The target is a helix-turn-helix conjugative transposon-like domain-containing protein from Thermohalobacteraceae.

Target sequence: MDDKLIKELFQSAKKGNEKALEQLLIIFNPIIYKNSYINGEFDEDCYQELRIKLIDCIKNFKFNGITSVYDYLNI

Starting nanobody binder, numbered sequentially like the target: QVQLVESGGGLVQSGDSLRLSCTASGRISSSTTMGWYRQAPGKRRELVADIDSTGTILYADSVKGRFTISRDNTKDTVYLQMNSLKPEDTAVYYCNAFLILTAERYWGKGTQVTVSS

Modelled complex:
């Protein structure tokens, strides 16, 4: 995944572009799902909370590379 | 407010197929991810599959290759085609809608799927 594309989507989503927000959630959904396992078991609350936290990240955090998003999500 | 109504559950034998449907009533925006979760007795509810408004899909590893999620945005309906059913697929299956713009989540009441050996 290209950091430039992600940065552009973040900027657009911060300005209220709904499609950009949706595309970001789509892009990050597989990694969020993989990081929703606690002690080897899928944890639904964790999955839902990470998706909500990503929305918060997009709204409140300046994008500084994909790693900074992972750090914000604590994954 | 959104209401989700599931249908299509039932009792089948190992190897059979079932198709679940879930129709949303109320206002659903195009920025909604819909999905299926399941909860077996004594276990936590787990994701089965989700699908966004553009058709992008995520499957749980345990159902890949056997289950297919699809969506008809004109009817606000999501489907789960379940093939090659196994006893371990026995669960209550719940429809879910995640409204991206508000971060709101809605759940159906669930439909029972029972797979006998």
């Amino acid at each position: 995944m290209d950091d430039k594309l992600i940065k552009e989507l973040f900027q657009s989503a911060k300005k209220g572009n709904e499609k950009a927000l949706e595309q970001l959630l789509i892009i990050f959904n597989p990694i969020i799902y993989k990081n929703s396992y606690i002690n080897g078991e899928f944890d639904e609350d964790c999955y839902q909370e990470l998706r909500i936290k990503l929305i918060d990240c997009i709204k409140n955090f300046k994008f500084n590379g994909i790693t900074s998003v992972y750090d914000y999500l604590n994954i | 407010q959104v209401q989700l109504v599931e249908s299509g559950g039932g009792l089948v034998q190992s190897g059979d197929s079932l198709r679940l449907s879930c129709t949303a009533s109320g206002r659903i925006s195009s920025s909604t991810t819909m999905g299926w979760y399941r909860q077996a007795p004594g276990k936590r509810r787990e994701l089965v599959a989700d699908i966004d408004s553009t058709g992008t899909i995520l499957y749980a590893d345990s159902v890949k290759g056997r289950f297919t999620i699809s969506r008809d945005n004109t009817k606000d309906t999501v489907y789960l085609q379940m093939n090659s059913l196994k006893p371990e697929d026995t669960a209550v299956y719940y429809c879910n809608a995640f409204l991206i713009l508000t971060a709101e989540r809605y759940w159906g009441k669930g439909t029972q799927v029972t797979v006998s050996s």

All structures and binding outcomes here are computed predictions, not measurements.

Is binding impaired by L58->F + N96->D + F98->L? The binder's L58 (CDR2) rests on the target's Y33, while in CDR3, N96 grazes target R51 and F98 covers R51, I52 and I55.

Result: Yes, severely, by prediction. No reliable pose emerges, so contacts cannot say which swap is responsible. The starting design remains the baseline.

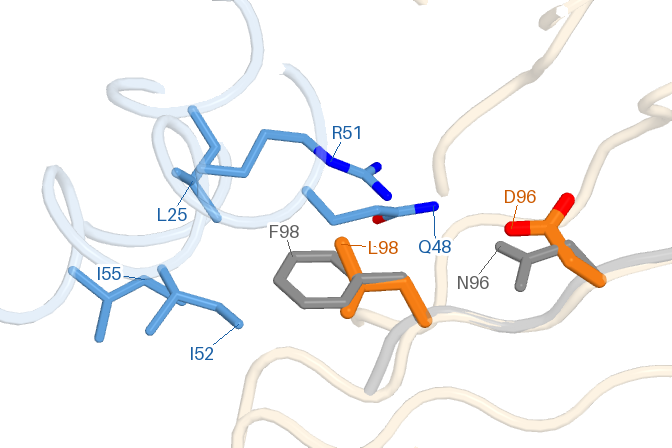
F98->L and N96->D overlaid on the earlier pose near R51, I52 and I55, with old side chains gray, new ones orange and target residues blue. Throughout, dashed lines are the polar contacts of just the one model drawn; the description keeps to bonds found in a majority of the models.

Does R105->N compromise binding relative to the baseline? This CDR3 arginine leans on the target's Q48.

Result: No, it's a predicted improvement, and becomes the baseline. N105 hydrogen-bonds to target Q48 and R51, and binder L101 gains a backbone hydrogen bond to target K59. A short, neutral amide probably suits R51 better than another positive charge does.

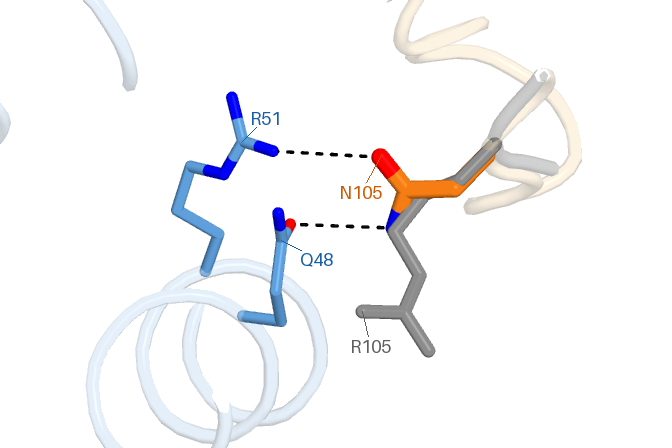
R105->N beside target Q48 and R51.

What would you expect from T33->I + D50->T + T56->V? T33 (CDR1) brushes the target's R51; in CDR2, D50 hydrogen-bonds to target N29 and Y47, and T56 touches I26.

Result: Expect stronger binding; all three carry forward. I33 reaches target L25 and I26, V56 stays on I26, and T50 keeps only the N29 bond. Greasier side chains plausibly suit this hydrophobic patch, though no swap is isolated.

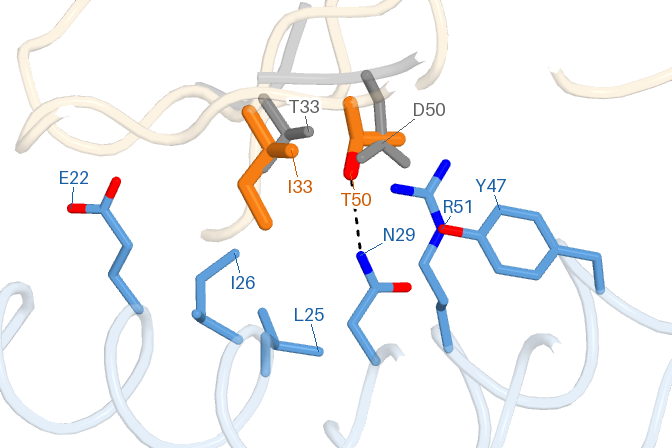
D50->T and T33->I near target L25, I26, N29 and Y47.

Does the binder do better with T50->D + T102->S + N105->A? T50 bonds to the target's N29 and N105 to its Q48; T102 (CDR3) has no steady partner.

Result: No, it is predicted to be worse. D50 regains target Y47, but A105 barely reaches Q48 and S102 stays unengaged. Losing the amide's hydrogen bonding or restoring the charge at 50 may be the cost.

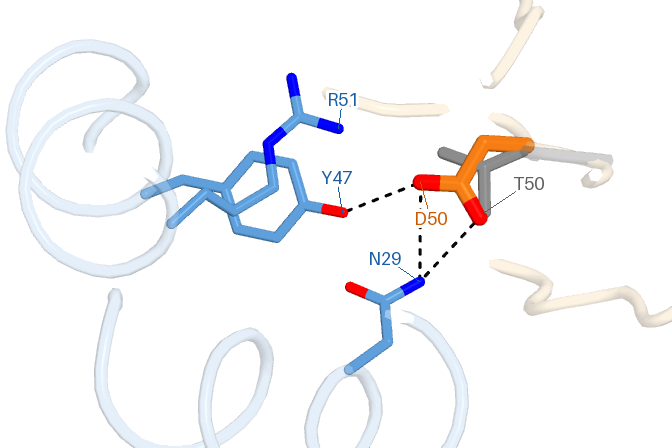
T50->D with target N29, Y47 and R51.

Is D52->R + L58->Y + F98->Y + I100->L deleterious? D52 (CDR2) touches the target's I26 and like-charged E22. L58 meets target N29, P30 and Y33, F98 meets R51 and I55, and I100 (CDR3) meets L21, E22 and L25.

Result: Yes, strongly deleterious in the prediction. No trustworthy pose forms. Three positions grow bulkier, so crowding is possible, but no contacts are available to confirm it.

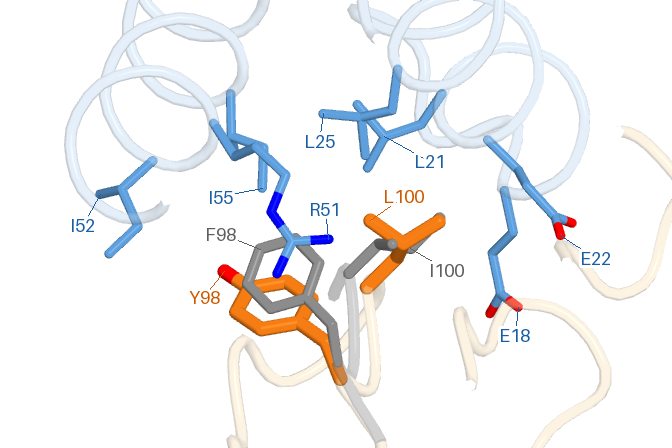
I100->L and F98->Y overlaid on the earlier pose near target L21, L25, R51 and I55.

Is binding impaired by S29->N + D52->S + T54->I + I100->L? S29 (CDR1) and T54 (CDR2) lack steady contacts. D52 still sits against the target's E22 and I26, and I100 against L21, E22 and L25.

Result: Not at all; predicted binding is enhanced, and this becomes the baseline. S52 and I54 touch target I26, L100 additionally reaches I55, and the binder's N29 stays free. Relieved repulsion from E22 and fuller hydrophobic packing could both contribute.

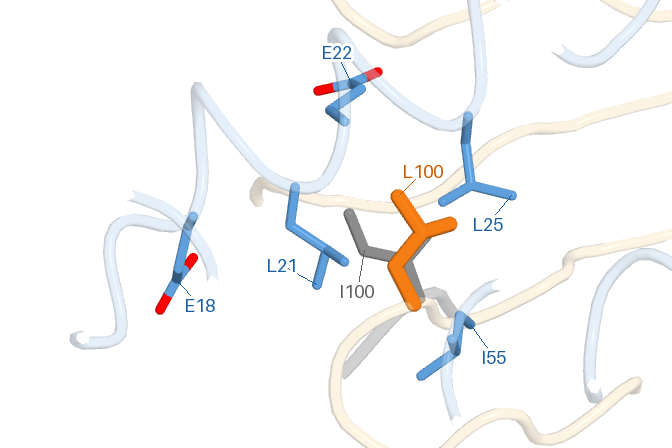
I100->L among target L21, E22, L25 and I55.

Does S53->K + I54->V + L58->W + F98->W compromise binding? S53 (CDR2) hydrogen-bonds to the target's E22 through backbone and side chain, and I54 touches I26. L58 spans target N29, P30 and Y33, and F98 spans R51, I52 and I55.

Result: Yes, the prediction is far worse. K53 keeps only the backbone bond, and V54 shifts to target E22. W58 retains just Y33 and W98 loses I52, suggesting the larger rings fit poorly.

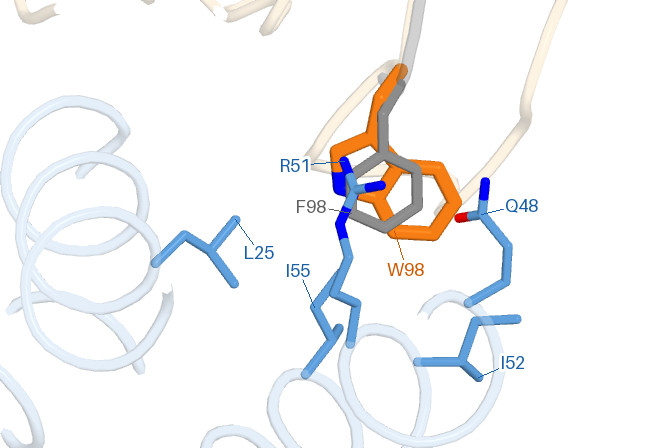
F98->W beside target R51, I52 and I55.

What would you expect from S31->N + T50->G + A103->N? S31 (CDR1) hydrogen-bonds to the target's E18 and T50 to its N29, while A103 (CDR3) nestles against I52 and I55.

Result: Expect much weaker binding. Without a dependable pose, the cause is uncertain. Glycine removes a hydrogen-bonding side chain, and asparagine at 103 would face two nonpolar isoleucines.

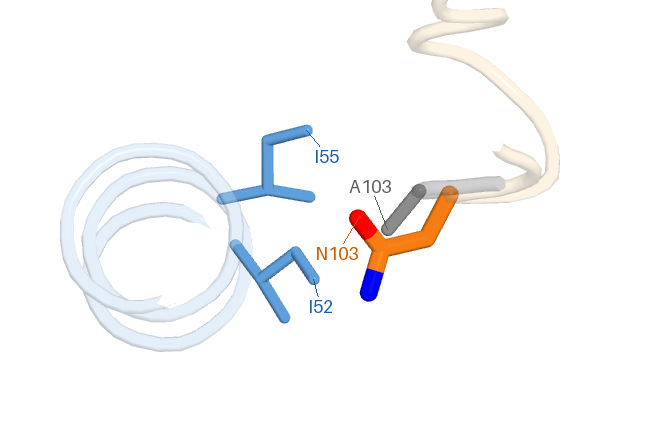
A103->N overlaid on the earlier pose beside target I52 and I55.

Does the binder do better with F98->R? The phenylalanine lies across the target's R51, I52 and I55.

Result: No, it is predicted to be far worse. The binder docks differently, with R98 forming a salt bridge to target E44 and touching Y47. The original site, hydrophobic and bordered by an arginine, probably rejects a positive charge.

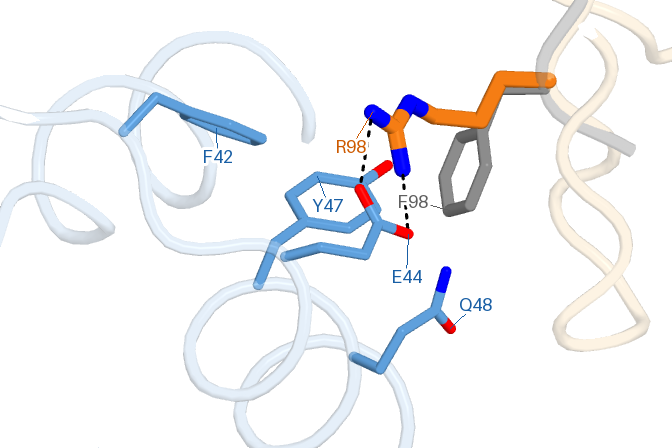
F98->R near target E44 and Y47, with the old binder overlaid on the new pose.

Is T50->D + L100->I + A103->L deleterious? T50 bonds to the target's N29, L100 touches L21, E22, L25 and I55, and A103 touches I52 and I55.

Result: Yes, predicted binding drops. D50 adds target Y47 and L103 keeps both isoleucines, but I100 loses I55. The binder's hydrogen bonds to target K59 and R51 also vanish, so CDR3 may be seated less well.

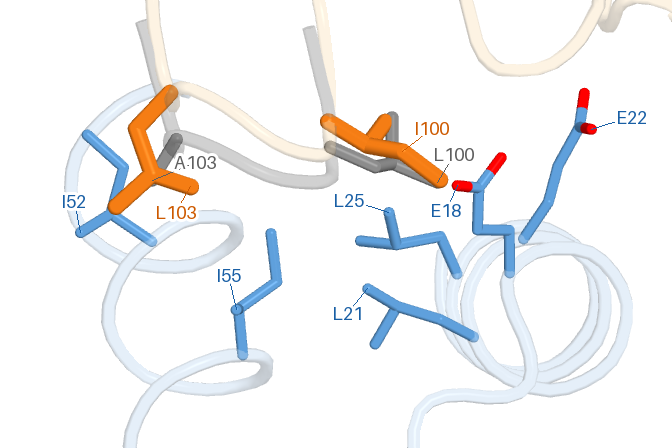
L100->I and A103->L near target L21, L25, I52 and I55.

Is binding impaired by V56->I + L58->I + N105->R? V56 rests on the target's I26, L58 covers N29, P30 and Y33, and N105 bonds to Q48 and R51.

Result: Yes, heavily, by prediction. I56 keeps target I26, but I58 holds only N29. R105 forms salt bridges to target E44, D45 and E49, while binder R45 loses its own to E44. The new bridges apparently cannot offset the lost packing and hydrogen bonds.

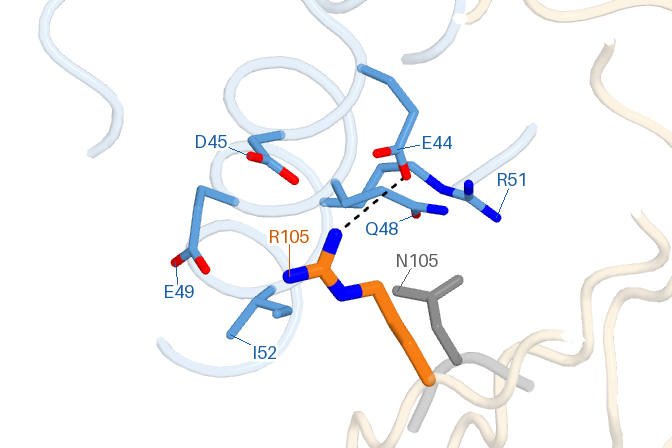
N105->R near target E44, D45, Q48 and E49.

Does L101->Y compromise binding? This CDR3 leucine touches the target's E18, and its backbone hydrogen-bonds to K59.

Result: No, it roughly matches the baseline in the prediction, and is not kept. Y101 loses E18 but preserves the backbone bond, which may matter more here than the side chain.

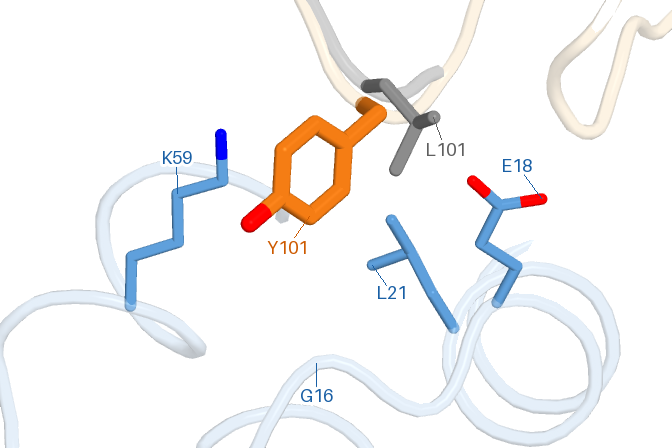
L101->Y near target E18 and K59.

What would you expect from S53->P + V56->D + A103->G? S53 bonds twice to the target's E22, V56 touches I26, and A103 touches I52 and I55.

Result: Expect far weaker binding. P53, lacking both a hydroxyl and a backbone NH, loses the bonds to target E22. D56 puts a charge against I26, and G103 scarcely reaches its isoleucines. Any of these could hurt.

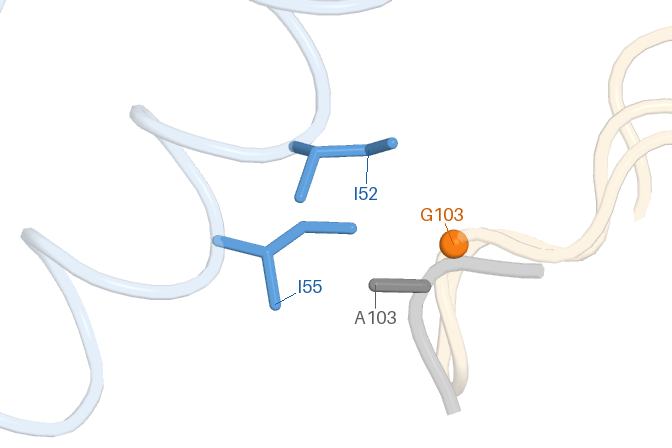
A103->G beside target I52 and I55.

Does the binder do better with L58->V? The leucine spans the target's N29, P30 and Y33.

Result: No, predicted binding is worse. V58 only skims target N29, and binder T50 loses its bond to that residue. Valine seems too short to cover this stretch of helix.

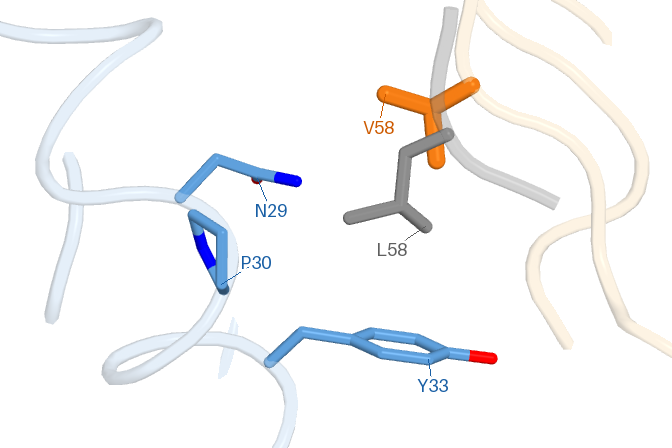
L58->V with target N29, P30 and Y33.

Is S53->A deleterious? Both the serine's hydroxyl and its backbone hydrogen-bond to the target's E22.

Result: No, it is predicted to be about neutral, and the baseline stays. A53 keeps the backbone bond, and binder I54 adds another to E22. The hydroxyl looks dispensable, perhaps because the backbone compensates.

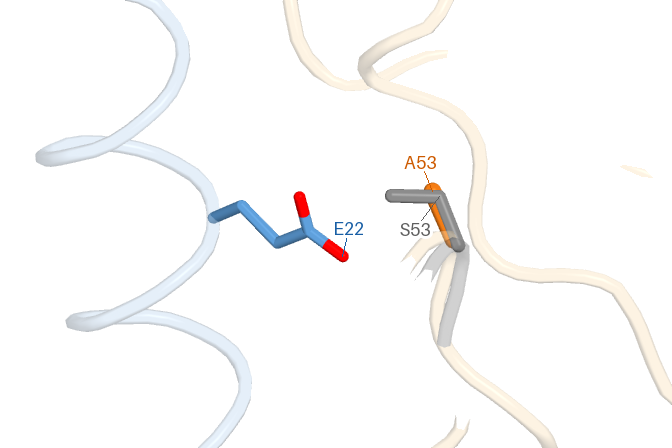
S53->A beside target E22.

Is binding impaired by F98->E? The ring covers the target's R51, I52 and I55.

Result: Yes, predicted binding falls sharply. E98 forms a salt bridge with R51 but abandons both isoleucines, and CDR2 loses contacts with target E22 and N29. Since either charge fares badly here, hydrophobic coverage is probably what counts.

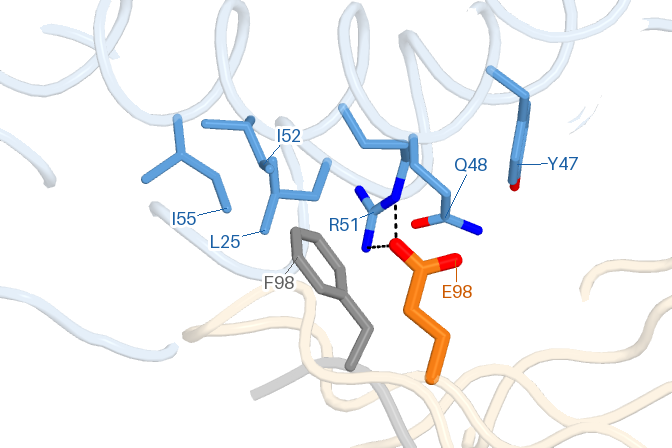
F98->E near target R51, I52 and I55.

Does S31->A + L58->F + L100->I + A103->L compromise binding? S31 bonds to the target's E18, and L58 covers N29, P30 and Y33. L100 touches target L21, E22, L25 and I55, and A103 touches I52 and I55.

Result: Yes, the prediction is worse. A31 touches target E18 without bonding, F58 loses N29, I100 loses I55, and L103 keeps its partners. Hydrogen bonds to target N29 and K59 also disappear, so several small losses may add up.

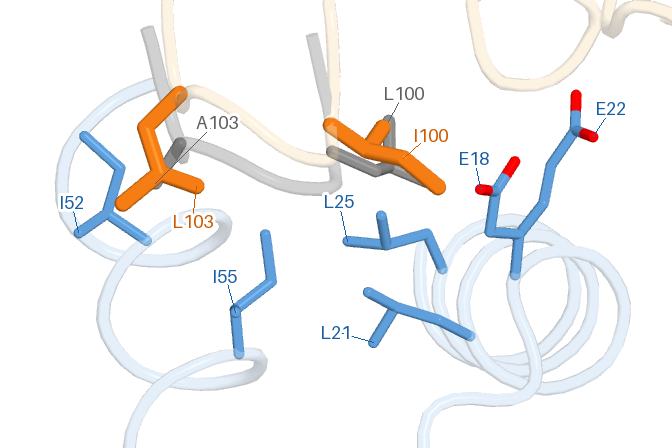
L100->I and A103->L among target L21, L25, I52 and I55.

The best design is the sixth variant, carrying S29->N + T33->I + D50->T + D52->S + T54->I + T56->V + I100->L + R105->N. It is predicted to bind far better than the start, with a confidently modelled interface.

Final sequence: QVQLVESGGGLVQSGDSLRLSCTASGRINSSTIMGWYRQAPGKRRELVATISSIGVILYADSVKGRFTISRDNTKDTVYLQMNSLKPEDTAVYYCNAFLLLTAENYWGKGTQVTVSS

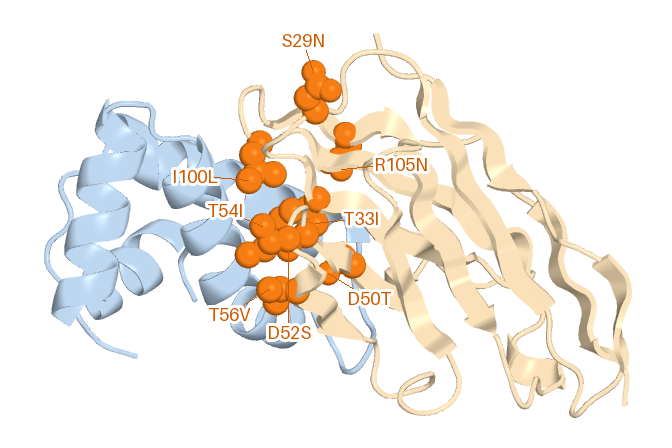
The final complex, with the target pale blue, the binder pale orange and changed side chains as orange spheres.

What does this target want? The predictions favor hydrophobic cover for its helices: binder F98 and a small A103 over target I52 and I55, L100 reaching from L21 to I55, I33 on L25, I54 and V56 on I26, and L58 across N29, P30 and Y33. Several of these were tested only in groups.

They also favor short, neutral polar partners, namely N105 for target Q48 and R51 and, less certainly, T50 for N29 and S52 near E22. Binder positions 53 and 101 tolerate some change where their backbone bonds survive. The untested framework supplies the rest: Y37, R44, R45 and W107 meet the target around D43, E44 and Q48, and L47 touches Y33, F42 and Y47.

The predictions argue against charge at 98, shortening or otherwise reshaping L58, and trading hydrophobic packing for salt bridges.